# Mutating an antibody Fv against a DUF1843 protein

The target is a DUF1843 domain-containing protein from a Verrucomicrobiales bacterium.

Target sequence: MTDSEQAALTGALQQLGVPANKAHDMAAQLDKRAHQLAEQDGRTHQDALLHLLQLMKTAHDERQQS

Starting Fv, numbered sequentially along each chain: VH: QVQLVQSGAEVKKPGSSVKVSCKASGYTSNYLGSEWVRQAPGQGLEWMGIIYPIWDTADYNQRFKGRVTITADESTSTAYMELSSLRSEDTAVYYCARDYQFDIFAAELWGQGTLVTVSS VL: DIVMTQTPLSLSVTPGQPASISCRSSQSLLNSNGKSRLHWYLQKPGQSPQLLIYEASNRASGVPDRFSGSGSGTDFTLKISRVEAEDVGVYYCMQHRFSGSTFGQGTKLEIK

A model of the two together, with the target as the first chain:
Amino acid sequence: MTDSEQAALTGALQQLGVPANKAHDMAAQLDKRAHQLAEQDGRTHQDALLHLLQLMKTAHDERQQS
Amino acid sequence: QVQLVQSGAEVKKPGSSVKVSCKASGYTSNYLGSEWVRQAPGQGLEWMGIIYPIWDTADYNQRFKGRVTITADESTSTAYMELSSLRSEDTAVYYCARDYQFDIFAAELWGQGTLVTVSS
Amino acid sequence: DIVMTQTPLSLSVTPGQPASISCRSSQSLLNSNGKSRLHWYLQKPGQSPQLLIYEASNRASGVPDRFSGSGSGTDFTLKISRVEAEDVGVYYCMQHRFSGSTFGQGTKLEIK
Repeated sequence: MTDSEQAALTGALQQLGVPANKAHDMAAQLDKRAHQLAEQDGRTHQDALLHLLQLMKTAHDERQQS
Repeated sequence: QVQLVQSGAEVKKPGSSVKVSCKASGYTSNYLGSEWVRQAPGQGLEWMGIIYPIWDTADYNQRFKGRVTITADESTSTAYMELSSLRSEDTAVYYCARDYQFDIFAAELWGQGTLVTVSS
Repeated sequence: DIVMTQTPLSLSVTPGQPASISCRSSQSLLNSNGKSRLHWYLQKPGQSPQLLIYEASNRASGVPDRFSGSGSGTDFTLKISRVEAEDVGVYYCMQHRFSGSTFGQGTKLEIK
């Protein structure tokens, strides 16, 4: 993952409420997991990453419901 | 591959507290949420709460009214549930559950259960 | 609180025959992404629960294709096309849409 891709993903995670002190490391972990999913399922890395971000968005939105 | 292993059975007196641990063994990675569910003898499943380690927040079943605390230690891949002011009706098997490595937002992995018996 | 109502509460089925379990939510479980946040679990005798179906209709990994889920919003159905002896246990639906998740009462499935 390029530095500019890392920064963009980190920013997206902060938009989802991930604390600034965790967002950079979480971006790296999501990138790693996306590679694993892409290899396991035969999907592209981008599709796997989008899937992971969608899961986080669903969890975030549910946490906001009361 | 990944297994959730809970701490052993406990016998407690009314008014005391219990803390059950749930450790992921084998391949460990991040997850979205870690849940706790209990089952009294002969009864159905009762949701207790969930922790979202990424956001360091927890959500609880209000039936427990502040008696339950759920925490996670990401460095050890361990979640904890503490139930205070125990009563005889808290006798149950306590399960931890969570998603498997962000694959879906649902509890795919379940611990073996921990029997907590509350009696005088 | 969201009430989850299962019917029937008990079901006795001849091996090889179909089974159907209904779950009704007091409020719609449909989220803004068009997903119904409803899951089905099976608890076999003496075991921990296991996920069968997530988000109303998706089979969890390793779940046989004789299990299917359908429905949206408030009304959901779990179907087993041909019941086998290993399907014995208690089936629970669970809402995951709102804070304070809720299980149904459970449906005990037995072999006739």

All structures and binding outcomes here are computed predictions, not laboratory measurements.

## 1. VH Q101D

VH Gln101 lies against target Arg33 and hydrogen-bonds to it through both backbone and side chain. Q101D renders the binder far less sticky in the prediction, so the starting design remains the reference. The variant has no reliable pose. Aspartate might seem a natural partner for arginine, but it may be too short to reproduce glutamine's contacts.

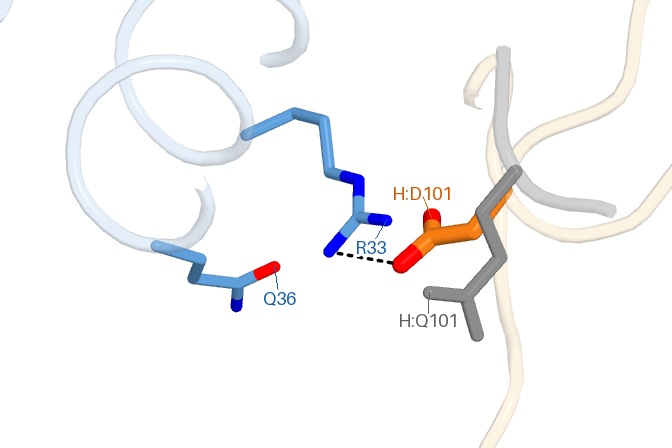
VH Q101D, with the old side chain gray, the new one orange, and target Arg33 and Gln36 blue. Only one of the repeated predictions is pictured each time, with dashes for its possible hydrogen bonds; the description keeps to bonds found in a majority of the models.

## 2. VH L32Y

VH Leu32 rests on Leu55, Met56 and Ala59 of a target helix. L32Y is predicted to impair binding severely. The complex cannot be modelled with confidence, which suggests that this hydrophobic patch lacks room for a larger ring with a polar tip.

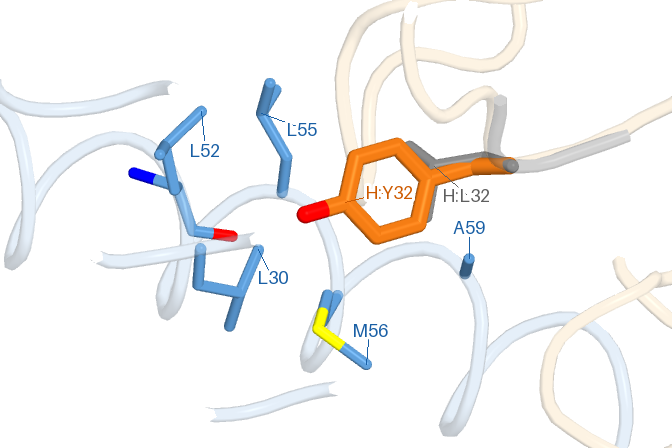
VH L32Y laid onto the reference pose, near target Leu55, Met56 and Ala59.

## 3. VH Y52A

VH Tyr52 leans on target Arg63. With Y52A, predicted affinity falls. Alanine makes no steady contact, probably because it cannot reach the arginine. Elsewhere, VH Tyr31 gains contacts with target Met26 and Gln29, and VH Asp56 a salt bridge to target Lys22, but these do not compensate.

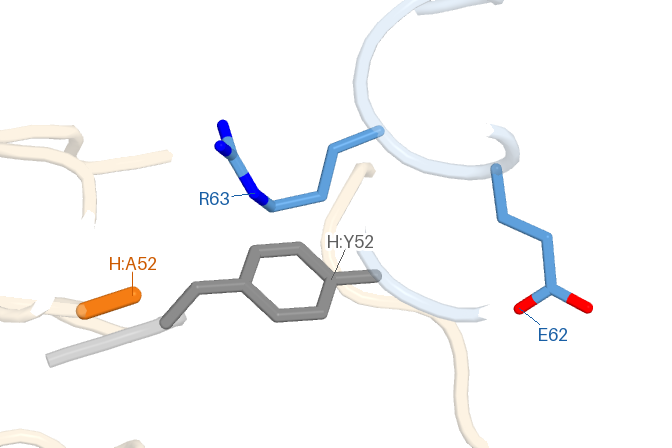
VH Y52A with target Glu62 and Arg63.

## 4. VH W55H

VH Trp55 hydrogen-bonds to the backbone of target Leu16 and covers Gly17, Ala59, His60 and Arg63. The computed affinity with W55H trails that of the reference by a wide margin. No dependable pose emerges. Histidine can also donate a hydrogen bond, but is probably too small to span the target's loop and helix.

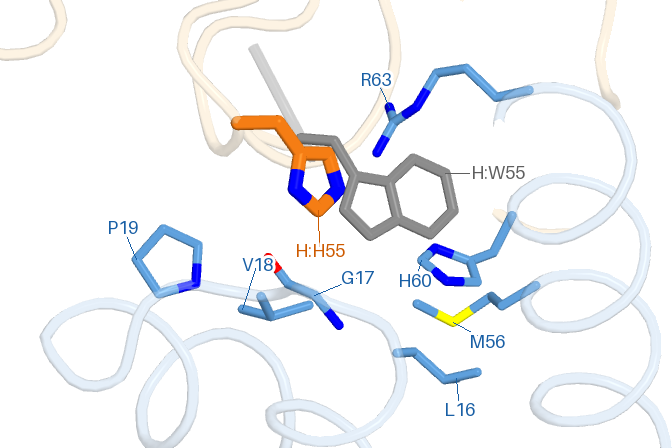
VH W55H with target Leu16, Gly17, His60 and Arg63.

## 5. VH I54V

VH Ile54 sits against target Val18, Met26 and Met56. The prediction for I54V is a gain in binding, and this variant becomes the reference. Valine keeps the Val18 and Met26 contacts, while target Met56 now meets VH Trp55. Removing one carbon may let the loop settle more comfortably.

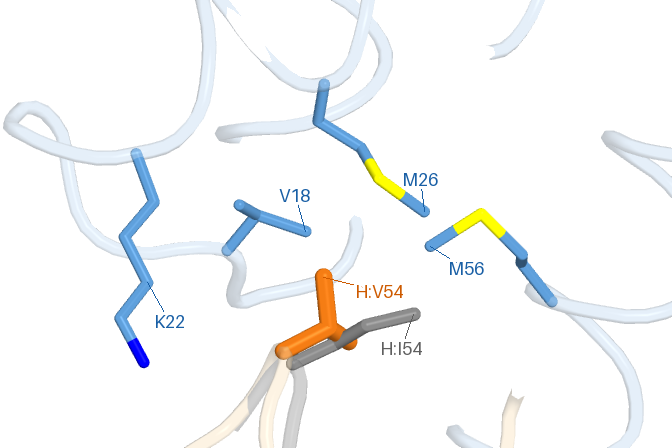
VH I54V with target Val18, Lys22, Met26 and Met56.

## 6. VH Y52V

In the new reference, VH Tyr52 still lies against target Arg63. Y52V leaves the modelled binder less sticky. Like alanine, valine finds no lasting contact, so a small hydrophobic group seems a poor substitute for the ring's reach and flat face.

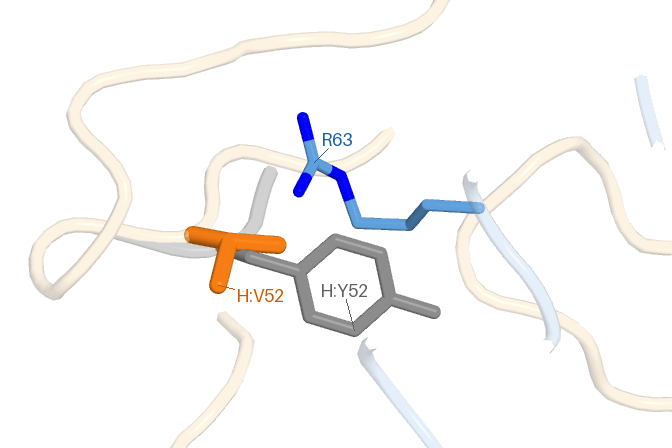
VH Y52V with target Arg63.

## 7. VH Y52W, V54D and D56E

VH Tyr52 contacts target Arg63, VH Val54 contacts target Val18 and Met26, and VH Asp56 grazes target Lys22. Together, Y52W, V54D and D56E are expected to impair binding greatly. The variant cannot be placed reliably. A charge in the hydrophobic site of VH Val54 is a plausible cause, though no mutation is isolated.

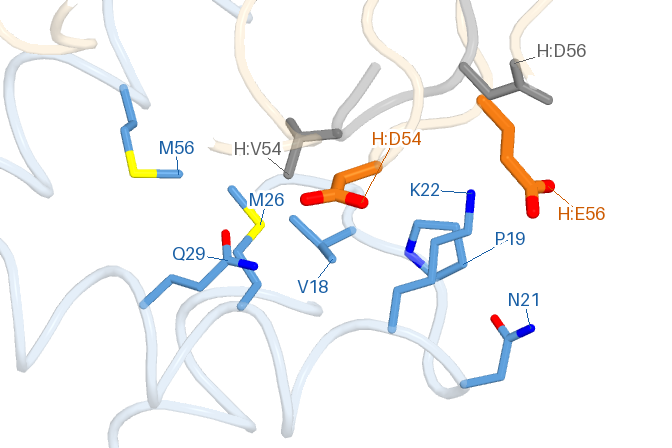
VH V54D and D56E with target Val18, Lys22 and Met26.

## 8. VH P53A

The backbone of VH Pro53 hydrogen-bonds to target Lys22. With P53A, predicted affinity falls steeply. That bond survives, so the contacts do not explain the loss. Proline's rigid ring may help shape CDR-H2 for its neighbours.

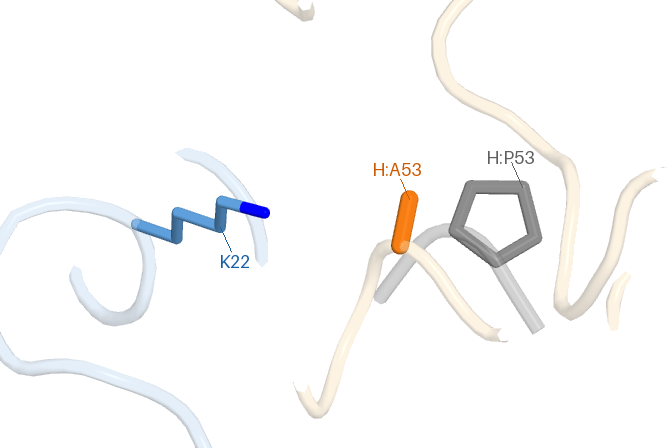
VH P53A with target Lys22.

## 9. VH N30D, W55P and F102R

VH Asn30 hydrogen-bonds to target Gln29, VH Trp55 bridges the target's loop and helix, and VH Phe102 rests on target Met26 and Leu30. The modelled affinity with N30D, W55P and F102R lies far below the reference's. There is no trustworthy pose. Losing two aromatic side chains could be responsible, but the three effects cannot be separated.

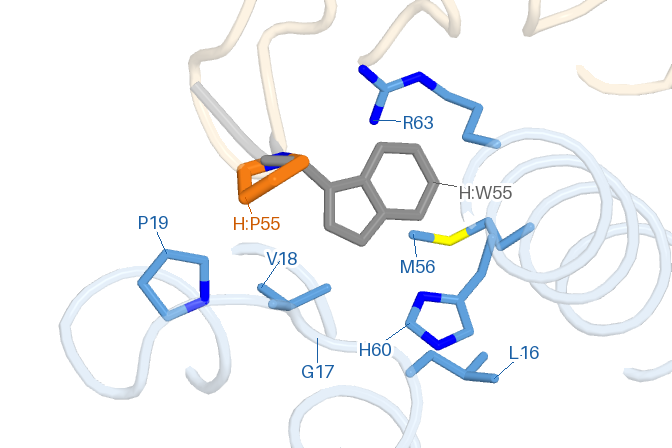
VH W55P laid onto the reference pose, near target Leu16, Gly17, Met56 and His60.

## 10. VH A58D

VH Ala58, in CDR-H2, has no steady contact with the target. The binding prediction for A58D is a loss. Aspartate makes no steady contact either, leaving the result unexplained by the interface.

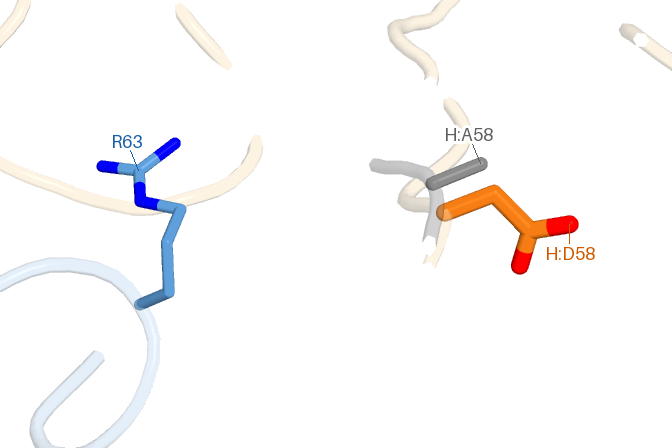
VH A58D with target Arg63.

## 11. VH I104L

VH Ile104 only brushes target Leu55. I104L makes the binder less sticky in the model. Leucine loses even that light touch, and its different branching may also disturb CDR-H3.

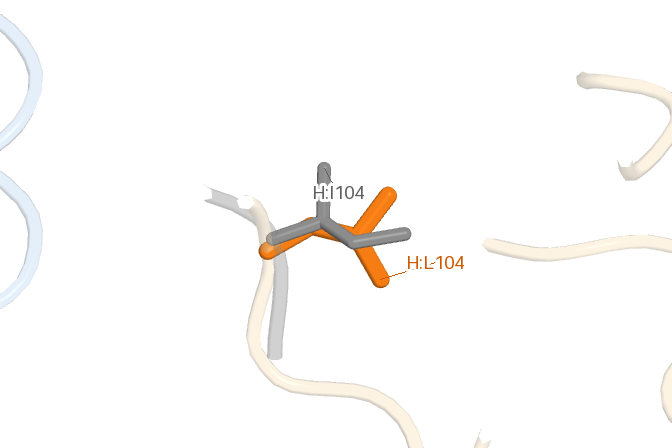
VH I104L, with no target residue close enough to draw.

## 12. VH D59R and F105N, VL N31G

VH Asp59, VH Phe105 and VL Asn31 lightly touch target Arg63, Leu55 and Glu62, respectively. D59R, F105N and N31G together make little difference to predicted binding, and the reference stays.

VH Arg59 brings a like charge near target Arg63, VH Asn105 skims target Leu55, Thr58, Ala59 and Glu62, and VL Gly31 has no steady contact. New hydrogen bonds join VL Ser32 to target Asp61 and VL Ser99 to the backbone of target Gln65. Gains and losses may cancel.

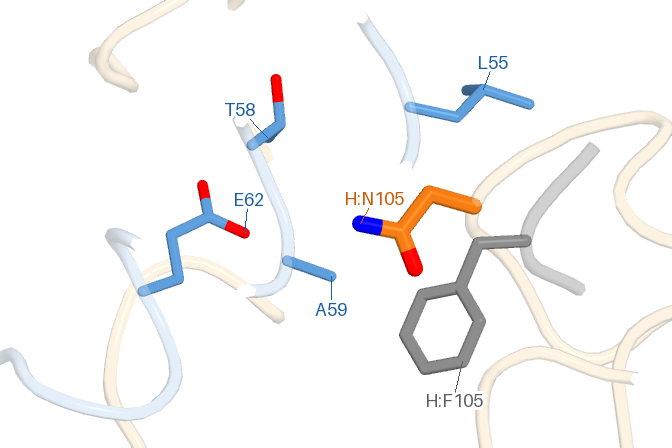
VH F105N with target Leu55, Thr58, Ala59 and Glu62.

## 13. VH Y52D, V54T and W55L

VH Tyr52, Val54 and Trp55 jointly cover a target surface that includes Val18, Met26, Met56 and Arg63. With Y52D, V54T and W55L, computed affinity drops sharply. No convincing pose remains. This fits the earlier losses on replacing either aromatic residue, while threonine's own effect is unknown.

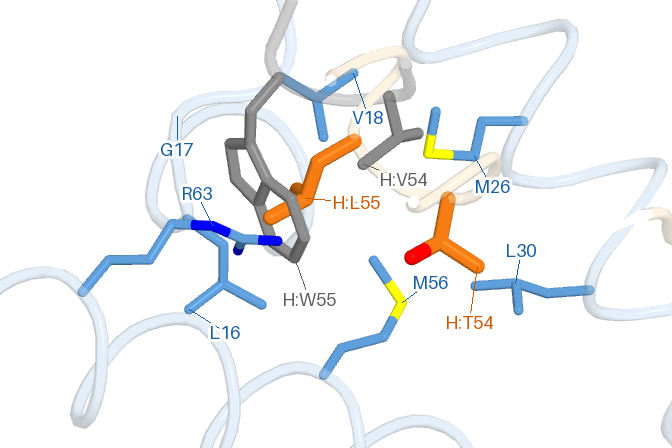
VH W55L and V54T with target Leu16, Val18, Met26 and Met56.

## 14. VH F102L

VH Phe102 lies on target Met26 and Leu30. The predicted affinity with F102L exceeds that of the reference, so it is carried forward alongside I54V. Leucine lightly touches target Leu30, Arg33, Leu52 and Leu55. A smaller, more adaptable hydrophobic side chain may fit better between these helices.

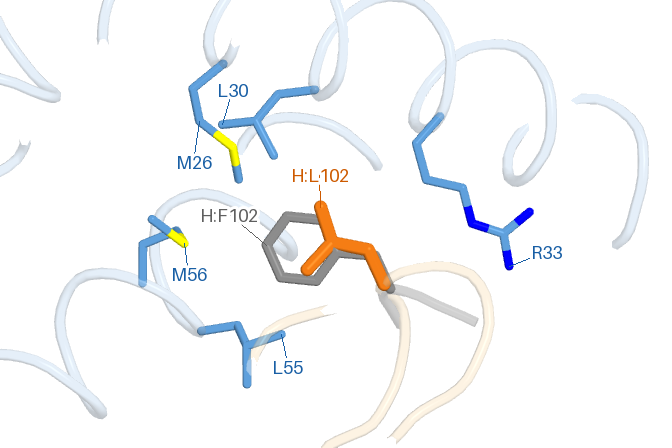
VH F102L with target Met26, Leu30, Arg33 and Leu55.

## 15. VH L102G

VH Leu102 reaches target Leu30, Arg33, Leu52 and Leu55. The prediction for L102G is a large loss of binding. Glycine only grazes the last two, although VH Gln101 gains packing against target Arg33. Removing the side chain probably leaves a hydrophobic space unfilled and loosens the loop.

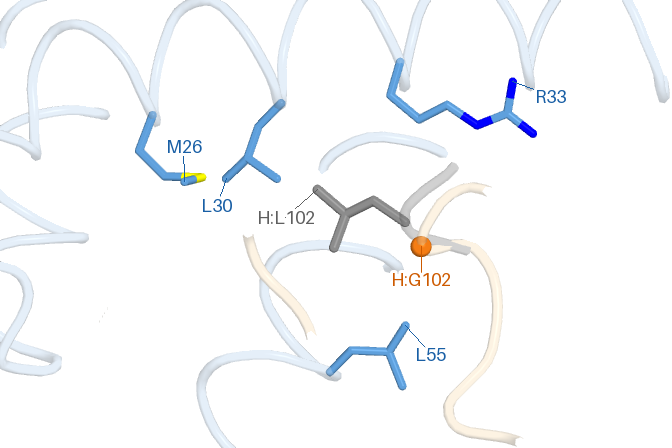
VH L102G with target Met26, Leu30, Arg33 and Leu55.

## 16. VH Y31F and I104D, VL F98H

VH Tyr31 and Ile104 have no steady target contact in this reference, and VL Phe98 brushes target Glu62. Y31F, I104D and F98H render the modelled binder much less sticky.

Yet VH Phe31 now meets target Met26, Gln29 and Arg33, and VL His98 meets target Ala59, Glu62 and Arg63. Meanwhile, VH Asp104 puts a charge beside target Leu55, and VH Trp55 loses target Met56. These costs may outweigh the added contacts, though no single mutation can be blamed.

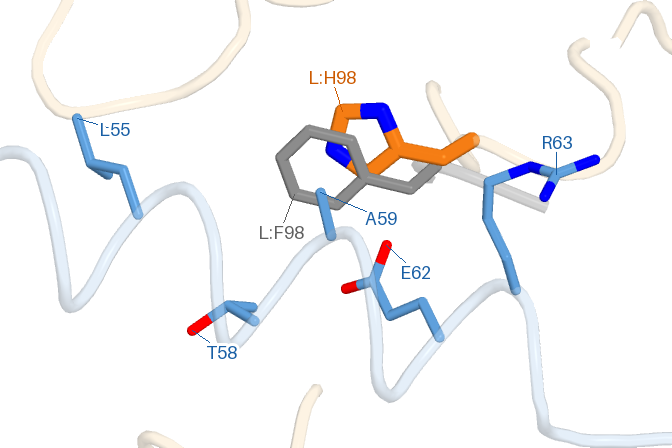
VL F98H with target Ala59, Glu62 and Arg63.

## 17. VH L102E

VH Leu102 sits among target leucines, with target Arg33 alongside. L102E is predicted to weaken binding drastically. The model finds no reliable pose. Any attraction to the arginine probably cannot repay the cost of placing a carboxylate in nonpolar surroundings.

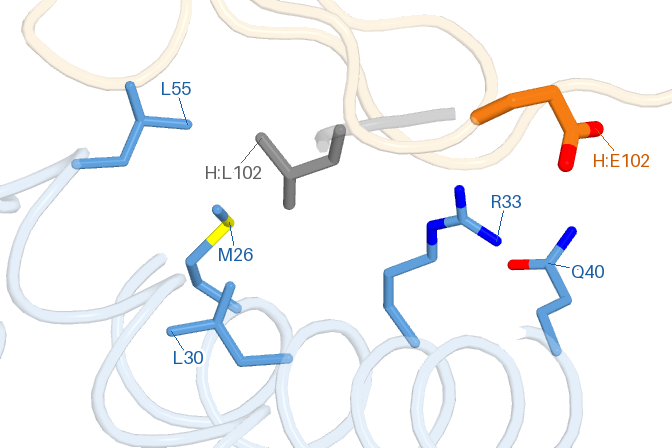
VH L102E laid onto the reference pose, near target Leu30, Arg33 and Leu55.

## 18. VL S32K, N33Y and F98H

VL Ser32 has no steady contact, VL Asn33 skims target Gln54 and Thr58, and VL Phe98 skims target Glu62. With S32K, N33Y and F98H, predicted affinity rises, and the variant becomes the reference.

VL Lys32 forms a salt bridge with target Asp61. VL Tyr33 lies along target Gln54, Lys57 and Asp61 and hydrogen-bonds to the last, while VL His98 has no steady contact. The new CDR-L1 contacts offer a plausible explanation, but the gain belongs to the three mutations together.

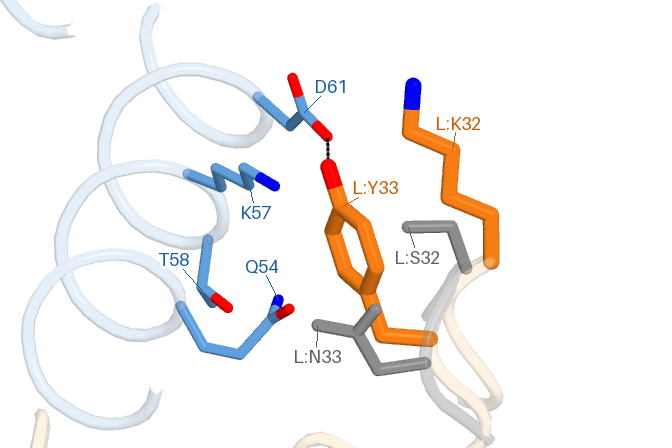
VL N33Y and S32K near target Gln54, Lys57 and Asp61, with the old binder laid onto the new pose.

## The final design and what the target wants

The best design carries VH I54V and F102L with VL S32K, N33Y and F98H. It is predicted to bind far better than the starting Fv, and its interface is modelled with confidence.

Final sequences: VH: QVQLVQSGAEVKKPGSSVKVSCKASGYTSNYLGSEWVRQAPGQGLEWMGIIYPVWDTADYNQRFKGRVTITADESTSTAYMELSSLRSEDTAVYYCARDYQLDIFAAELWGQGTLVTVSS VL: DIVMTQTPLSLSVTPGQPASISCRSSQSLLNKYGKSRLHWYLQKPGQSPQLLIYEASNRASGVPDRFSGSGSGTDFTLKISRVEAEDVGVYYCMQHRHSGSTFGQGTKLEIK

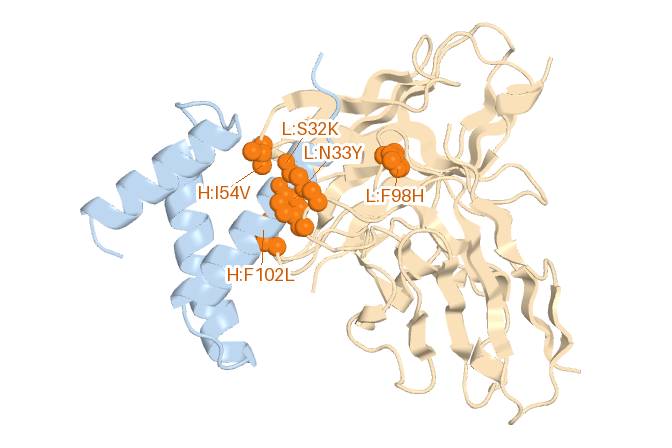
The final complex, with the target pale blue, the binder pale orange, and side chains that differ from the start as orange spheres.

The predictions favor modestly sized aliphatic side chains against the target's hydrophobic surface: VH Leu32 on target Leu55 and Ala59, VH Val54 on target Val18 and Met26, and VH Leu102, which finally rests against target Arg33. In CDR-H2, they favor keeping VH Pro53, the ring of VH Tyr52 against target Arg63, and the broad indole of VH Trp55 between loop and helix.

Around this core, the preferred design supplies polar partners. VH Asn30 hydrogen-bonds to target Gln29, the backbone of VH Gln101 holds target Arg33, VL Lys32 and Tyr33 engage target Asp61, and VL Arg37 pairs with target Glu62.

The predictions disfavor tyrosine at VH 32, smaller residues at VH 52 or 55, aspartate at VH 101, and glycine or glutamate at VH 102. Even positions with little target contact, such as VH 58 and 104, can be costly to change.